# Sequence changes in a minibinder against auxin-induced protein 15A

The target was auxin-induced protein 15A from Gossypium.

Target sequence: MSYDDEEGLPLDVPKGHFVVYVGENRSRYIVPISFLSRPEFQSLLHQAEEEFGFDHERGLTIPCEEVVFQSLTSMLR

Starting binder sequence: PKEEIKRLKEALDETEKILKSQGYSEEDPEIEMIRGIKKSIEEAVEEGNISKLKNISFIGMFAIKIFMAEGNEELKEPYRNFAEGAEEILNQ

Folding the sequences together gives this model.
Amino acid sequence: MSYDDEEGLPLDVPKGHFVVYVGENRSRYIVPISFLSRPEFQSLLHQAEEEFGFDHERGLTIPCEEVVFQSLTSMLR
Amino acid sequence: PKEEIKRLKEALDETEKILKSQGYSEEDPEIEMIRGIKKSIEEAVEEGNISKLKNISFIGMFAIKIFMAEGNEELKEPYRNFAEGAEEILNQ
């Protein structure tokens, strides 16, 4: 099994959404694409780039605490 | 306007074309996002606002990259082209 064809990524992500990983535990969240245009979310992207760089070898990891992420995203919805 | 700006816009056009060939439509959030980024680039250029251009170039790289993370390999070439132009813009 040198490659996984559909496990864990594209099949469970609805259209108009994408996956982020948050915090030390890299908890998986599915968020709407509309978040990319929101300044509050863009601030998290800058933190991610500053901490982890722009390399796509891993998924998008956001270094904020989960409770902070959950609070922010509930306000964006 | 630099050759980098032309490269960014062409990469976004190719991304949109590929997504539409995969069944996305004008009303889908993915298409709206790509077109919105292109419009924001054009506005930043028209305004001469380099900070806005840098910010939207940064966001544009993420906007295409998230499709590749979901396994959309057809977007590898437009992503590479966009990222090359964006990195030149971001690196002054």

All structures here were computed, and the effect of each substitution was inferred from the predicted interface rather than measured.

## Round 1: E30I

E30I left predicted affinity about the same, and the starting design remained the running best. In the binder's helix 2, E30 had lain against target K15 and I33 and hydrogen-bonded to the G16 backbone. Isoleucine, which has no polar side-chain group, only grazed target I33. The pose shifted, breaking the salt bridge between binder D28 and target K15 but bringing binder M33 and I37 against target S37, which may have compensated.

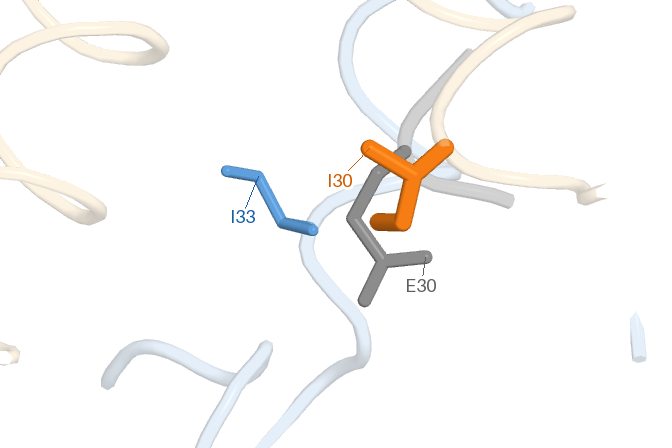
E30I near target I33, with the old binder laid onto the new pose, the old side chain in gray, the new one in orange and target residues in blue. Each close-up shows one of several predicted models, with close polar atoms joined by dashes; the text follows the consensus of the predictions, so the two can differ.

## Round 2: P29W/F58E/K65Y

P29W/F58E/K65Y gave a large predicted loss and was discarded. Binder P29 had rested on target G16, while in helix 3 F58 had covered target L45, H46, E49 and F54, and K65 had hydrogen-bonded to the F54 backbone. The variant could not be placed with confidence. A carboxylate at 58, facing greasy side chains and another glutamate, was a plausible problem, but the three substitutions could not be separated.

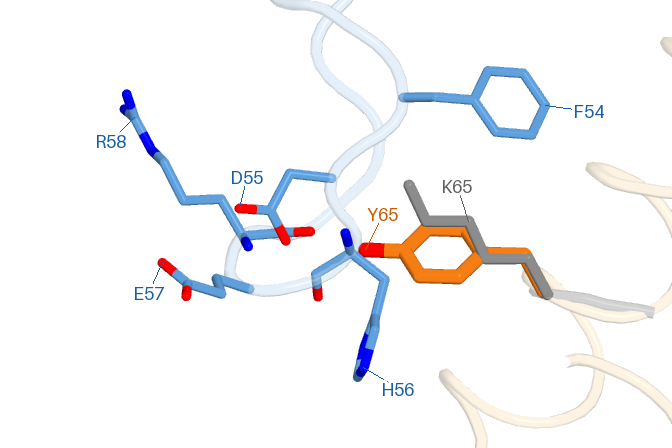
K65Y beside target F54, D55, H56, E57 and R58, with the variant laid onto the earlier design's pose.

## Round 3: Y24S

Predicted affinity hardly moved with Y24S, so the tyrosine stayed. This binder loop residue had leaned on target K15, which the short serine scarcely reached. Binder E30 and K65 lost their hydrogen bonds to the target backbone, while I59 picked up target L36. Neither the ring nor those bonds seemed essential here.

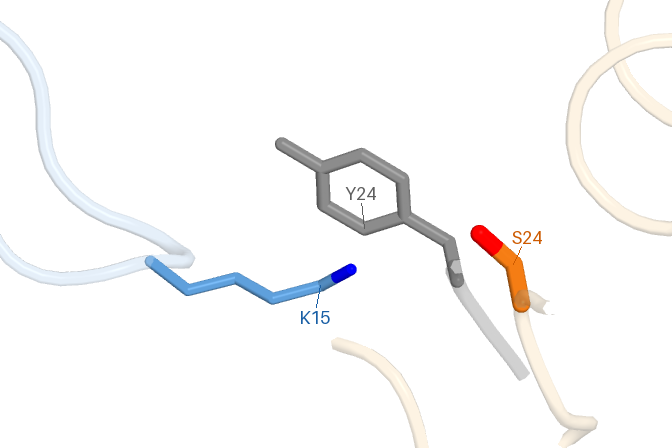
Y24S next to target K15.

## Round 4: E30R/F58L/I66L

With E30R/F58L/I66L, predicted affinity fell sharply, and none of the three was kept. No reliable pose emerged. Arginine would have put a positive charge near target K15, leucine at 58 offered less surface than phenylalanine, and leucine at 66 reshaped a side chain that had fitted against target F18 and L36. Any of these could have contributed.

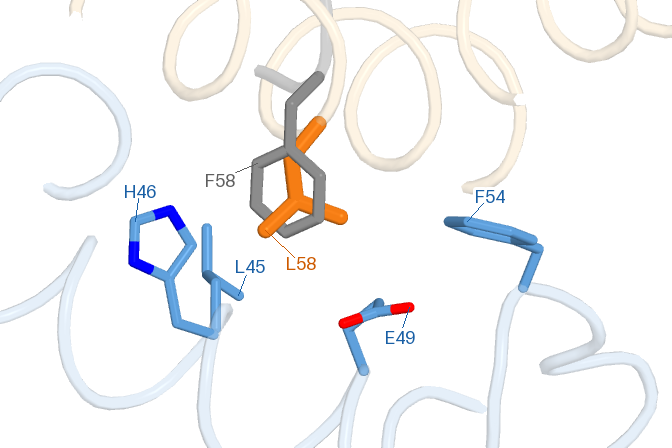
F58L with target L45, H46, E49 and F54.

## Round 5: D28Y/P29F/F58L

D28Y/P29F/F58L also produced a large predicted loss, leaving the starting design in place. It removed the carboxylate that had paired with target K15, put a bulky ring where proline had met target G16, and shrank binder residue 58. The placement was again too uncertain to read new contacts or single out a cause.

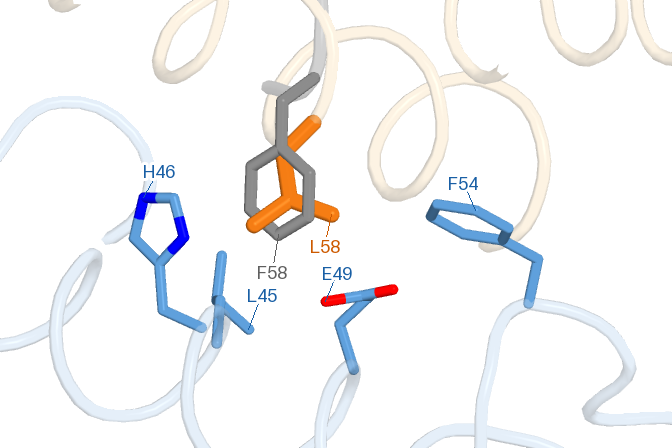
F58L shown against target L45, H46, E49 and F54.

## Round 6: P29T

P29T lowered predicted affinity and was dropped. Proline, early in the binder's helix 2, had sat against target G16, whereas threonine touched target I33 instead. Glycine leaves its backbone open to close approach, and the compact proline ring probably suited that surface better. Proline may also have steadied the start of the helix.

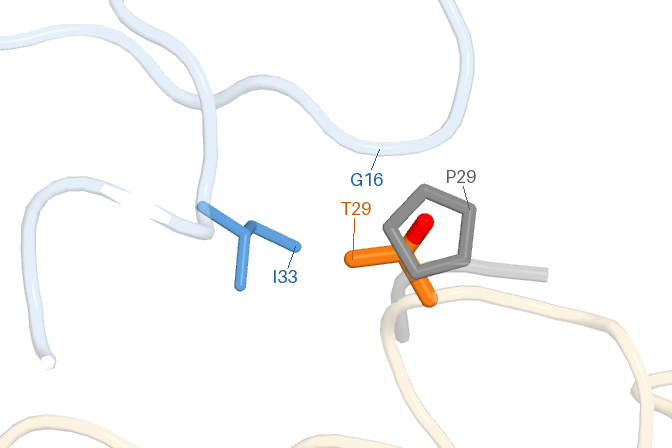
P29T with target G16 and I33.

## Round 7: M61I

M61I brought a predicted gain and became the running best. Both side chains at this helix 3 position contacted target F54, but isoleucine is branched and less flexible, so it may have made a firmer seat for the ring. Binder Y79, in helix 4, also gained a hydrogen bond to the F54 backbone.

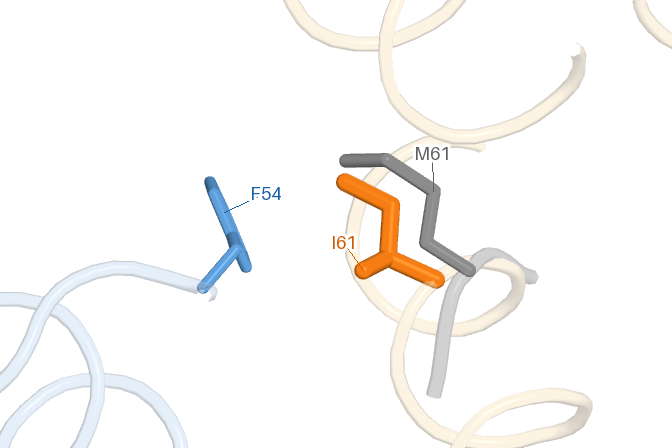
M61I against target F54.

## Round 8: G36Y

Adding G36Y made no appreciable difference to predicted affinity, and it was not retained. The glycine in helix 2 had made no lasting contact, while tyrosine reached target S37. Binder N55 gained a hydrogen bond to target H46, and binder I66 and F67 met target L36 and I33, respectively. However, binder E30 and Y79 lost their bonds to the target backbone, so the changes may have cancelled out.

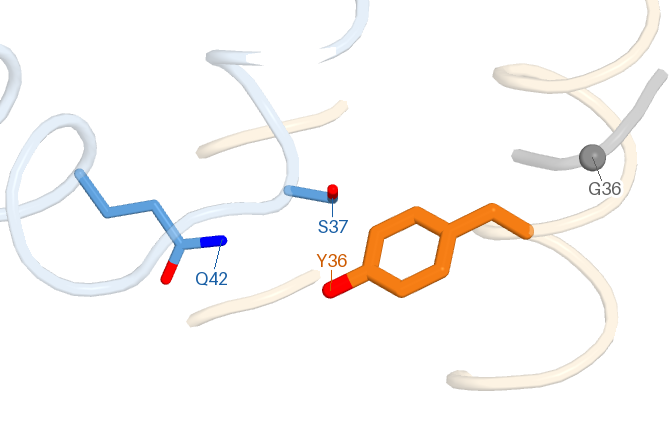
G36Y with target S37 and Q42.

## Round 9: E87K

Predicted affinity rose with E87K, which joined M61I in the running best. This helix 4 residue lay against target F54 both before and after, so the contacts did not explain the gain. Charge might have, since F54 follows a run of glutamates in the target and precedes D55, an acidic neighborhood likely to prefer lysine.

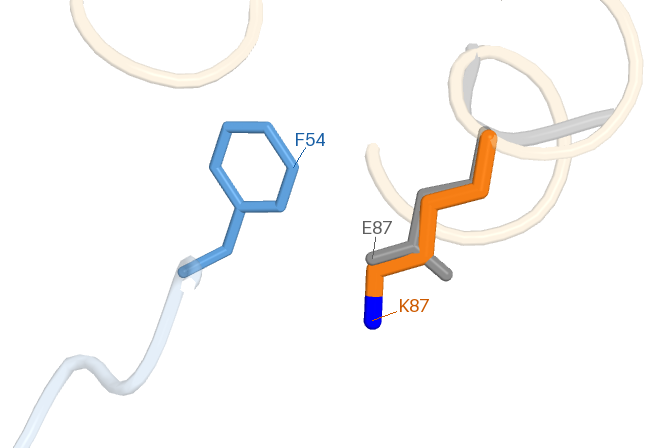
E87K beside target F54.

## Round 10: M68Y

M68Y was essentially neutral for predicted affinity and was set aside. The methionine in helix 3 had touched target H56, but tyrosine found no steady partner. Binder K65 took up contact with H56, perhaps making up the difference.

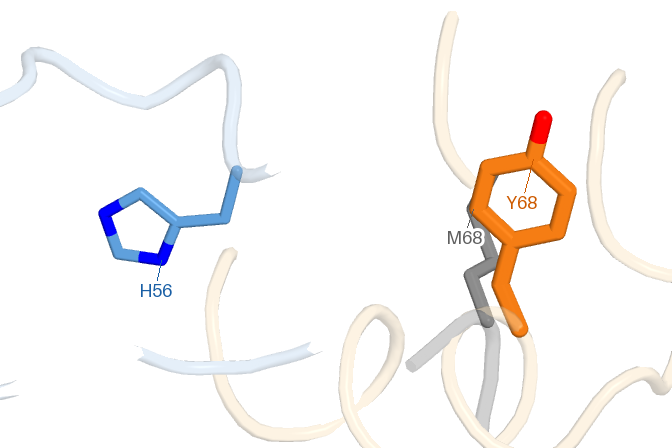
M68Y near target H56.

## Round 11: E30L

E30L caused a steep fall in predicted affinity, so glutamate stayed. Leucine could not make the hydrogen bond to the target G16 backbone and only brushed target I33. Contacts from binder D28 to target K15, I66 to target I33 and A69 to target G59 also disappeared. Since E30I had been tolerated in the starting design, the cost of losing glutamate apparently depended on the replacement or on the surrounding sequence and pose.

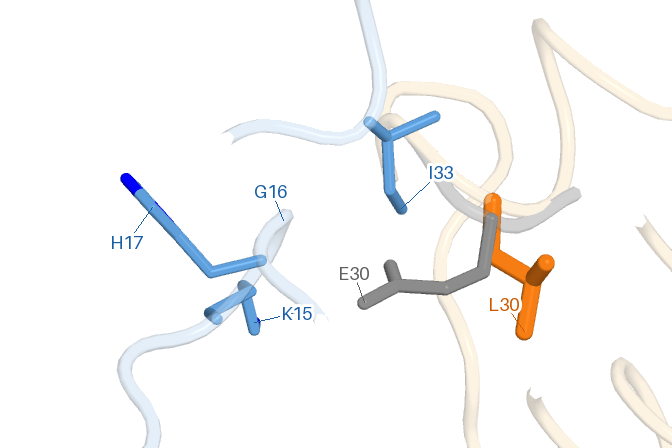
E30L with target K15, G16, H17 and I33.

## Round 12: Y79L

A large predicted loss followed Y79L, and it was rejected. From helix 4, tyrosine had hydrogen-bonded to the target F54 backbone and rested against H56. Leucine, shorter and lacking a hydroxyl, did neither, and binder A69 lost touch with target G59. The hydrogen bond had vanished in round 8 without a net penalty, so the ring's reach and packing probably mattered too.

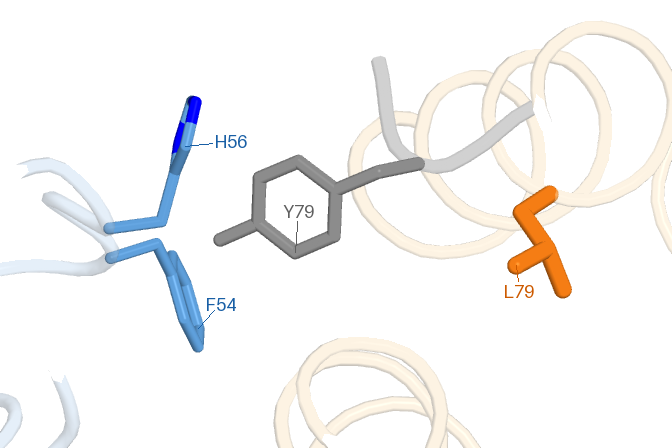
Y79L with target F54 and H56.

## Round 13: F58L/K65F/I66F

F58L/K65F/I66F sent predicted affinity far below that of the running best and went no further. Leucine at 58 kept target H46, E49 and F54 but lost L45. Binder K65 had by then been hydrogen-bonding to the backbone of target D55 and G59, and phenylalanine gave up those bonds for contact with H56. At 66, the larger ring kept target F18 and traded I33 for L36 and L60. Binder Y79 also lost its bond to F54. New hydrophobic contacts evidently did not cover these losses, though no single substitution could be blamed.

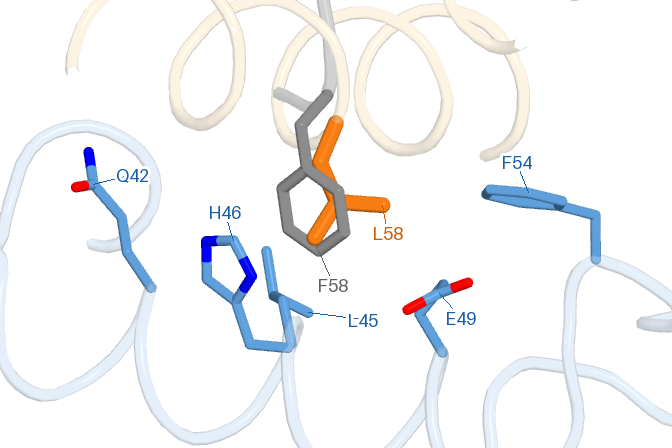
F58L among target Q42, L45, H46, E49 and F54.

## Round 14: P29T

On the M61I/E87K background, P29T again reduced predicted affinity and was not kept. Threonine once more exchanged target G16 for I33, and a new contact between binder K65 and target H56 did not rescue it. The same result in two backgrounds strengthened the case for proline.

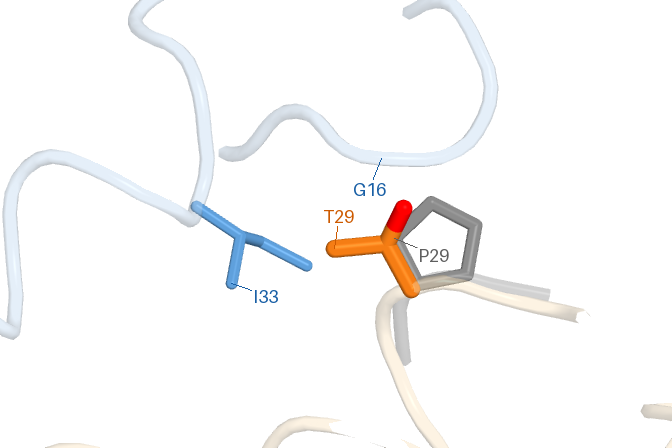
P29T near target G16 and I33.

## Round 15: E30V

E30V led to a large predicted loss, and the running best stood. Like leucine, valine lost the bond to the target G16 backbone and made only glancing contact with target I33. Binder I66 moved from target I33 to L36, and Y79 lost its bond to F54. None of the aliphatic replacements at 30 had packed well, although that alone did not explain why isoleucine had escaped a penalty.

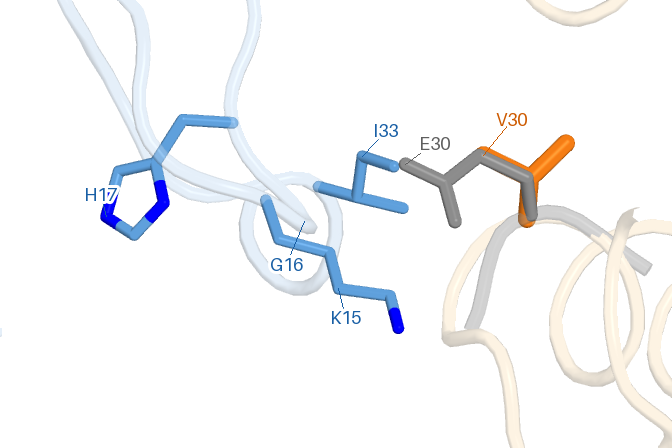
E30V with target K15, G16, H17 and I33.

## Round 16: G36Y/I37V/F58M

G36Y/I37V/F58M raised predicted affinity, and all three entered the running best. Binder Y36 lay on target S37 and now hydrogen-bonded to Q42, as did binder N55. The flexible methionine at 58 preserved the phenylalanine's contacts with target L45, H46, E49 and F54. Neither residue at binder position 37 touched the target consistently. Helix 2 adjusted, with P29 reaching target I33, M33 trading target I33 for S37, and E30 losing its bond to G16. Because G36Y alone had been neutral earlier, the gain may have depended on the combination.

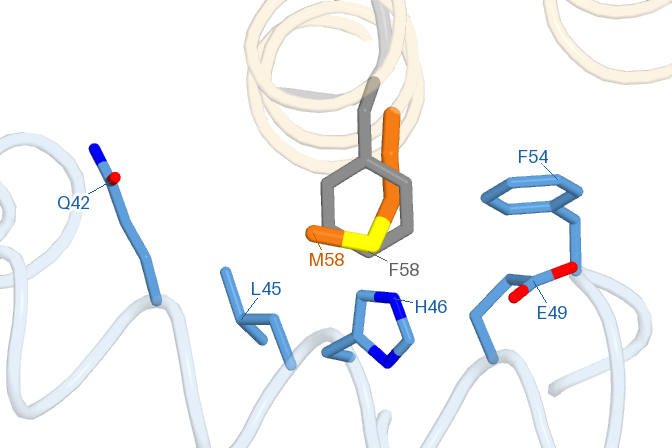
F58M among target Q42, L45, H46, E49 and F54.

## Round 17: M33I

Predicted affinity held level with M33I, so methionine was retained. Binder M33, in helix 2, had contacted target L36 and S37. Isoleucine kept both and added the target's own I33 without evident benefit, suggesting that either hydrophobic shape served this spot.

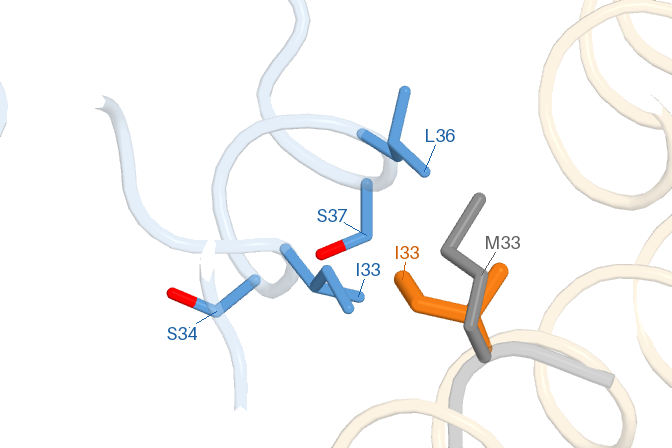
Binder M33I facing target I33, S34, L36 and S37.

## Round 18: Y36S

Y36S gave a predicted loss and was not adopted. Serine kept a hydroxyl but was too short to hold either the contact with target S37 or the hydrogen bond to Q42. This single change supported a real contribution from the tyrosine in this background, without settling the roles of I37V and F58M.

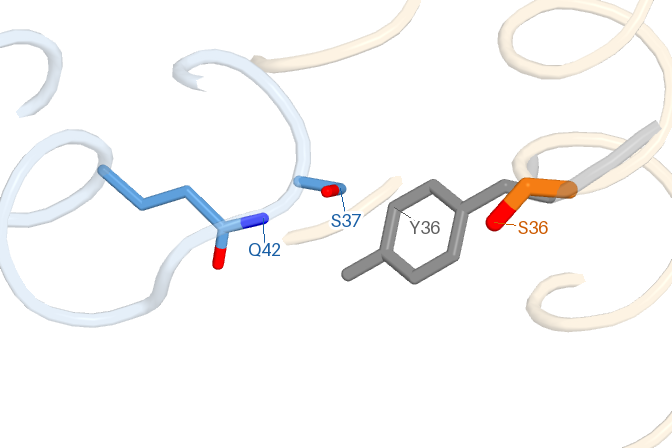
Y36S with target S37 and Q42.

## The final design

The best design overall came from round 16 and carried G36Y/I37V/F58M/M61I/E87K. Its predicted affinity was far above that of the starting design, and its interface was modelled with confidence.

Final binder sequence: PKEEIKRLKEALDETEKILKSQGYSEEDPEIEMIRYVKKSIEEAVEEGNISKLKNISMIGIFAIKIFMAEGNEELKEPYRNFAEGAKEILNQ

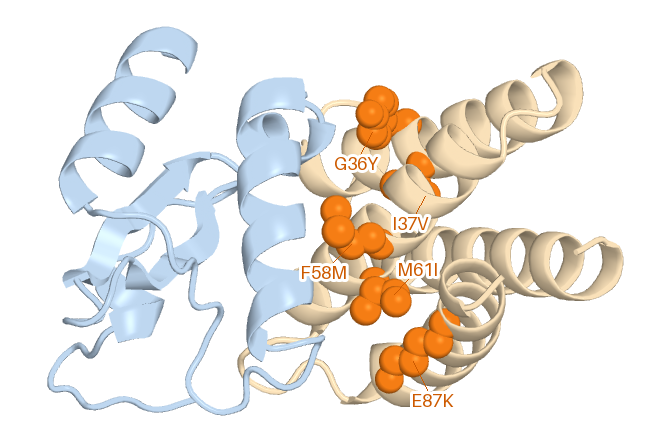
The whole final complex, with the target in pale blue, the binder in pale orange and the side chains that differ from the start as orange spheres.

## What the predictions favored

The predictions favored a hydrophobic face on the binder's helix 3. Binder M58, I61 and F62, with L90 from helix 4, gathered around target F54, while M58, I59 and F62 covered L45. Binder I66 met target F18 and L36, and F67 met target I33. Isoleucine outperformed methionine at 61. Methionine or phenylalanine served at 58, whereas leucine and glutamate appeared only in combinations with large predicted losses.

In helix 2, the predictions preferred proline to threonine at 29, against target G16, and accepted methionine or isoleucine at 33. At 36 they favored tyrosine over serine, its length allowing it to cover target S37 and join binder N55 in hydrogen-bonding to Q42.

Around the edges, binder D28 paired with target K15, though it was never changed alone. Glutamate was the safest choice at 30, even though its hydrogen bond came and went. In helix 4, tyrosine was strongly preferred to leucine at 79 and lysine to glutamate at 87, although neither was a steady contact in the final model.

The changes to avoid were leucine or valine at 30 and shorter side chains in place of Y36 or Y79. Added aromatic bulk at 28, 29, 65 or 66 also warranted caution, although it was tried only alongside other substitutions.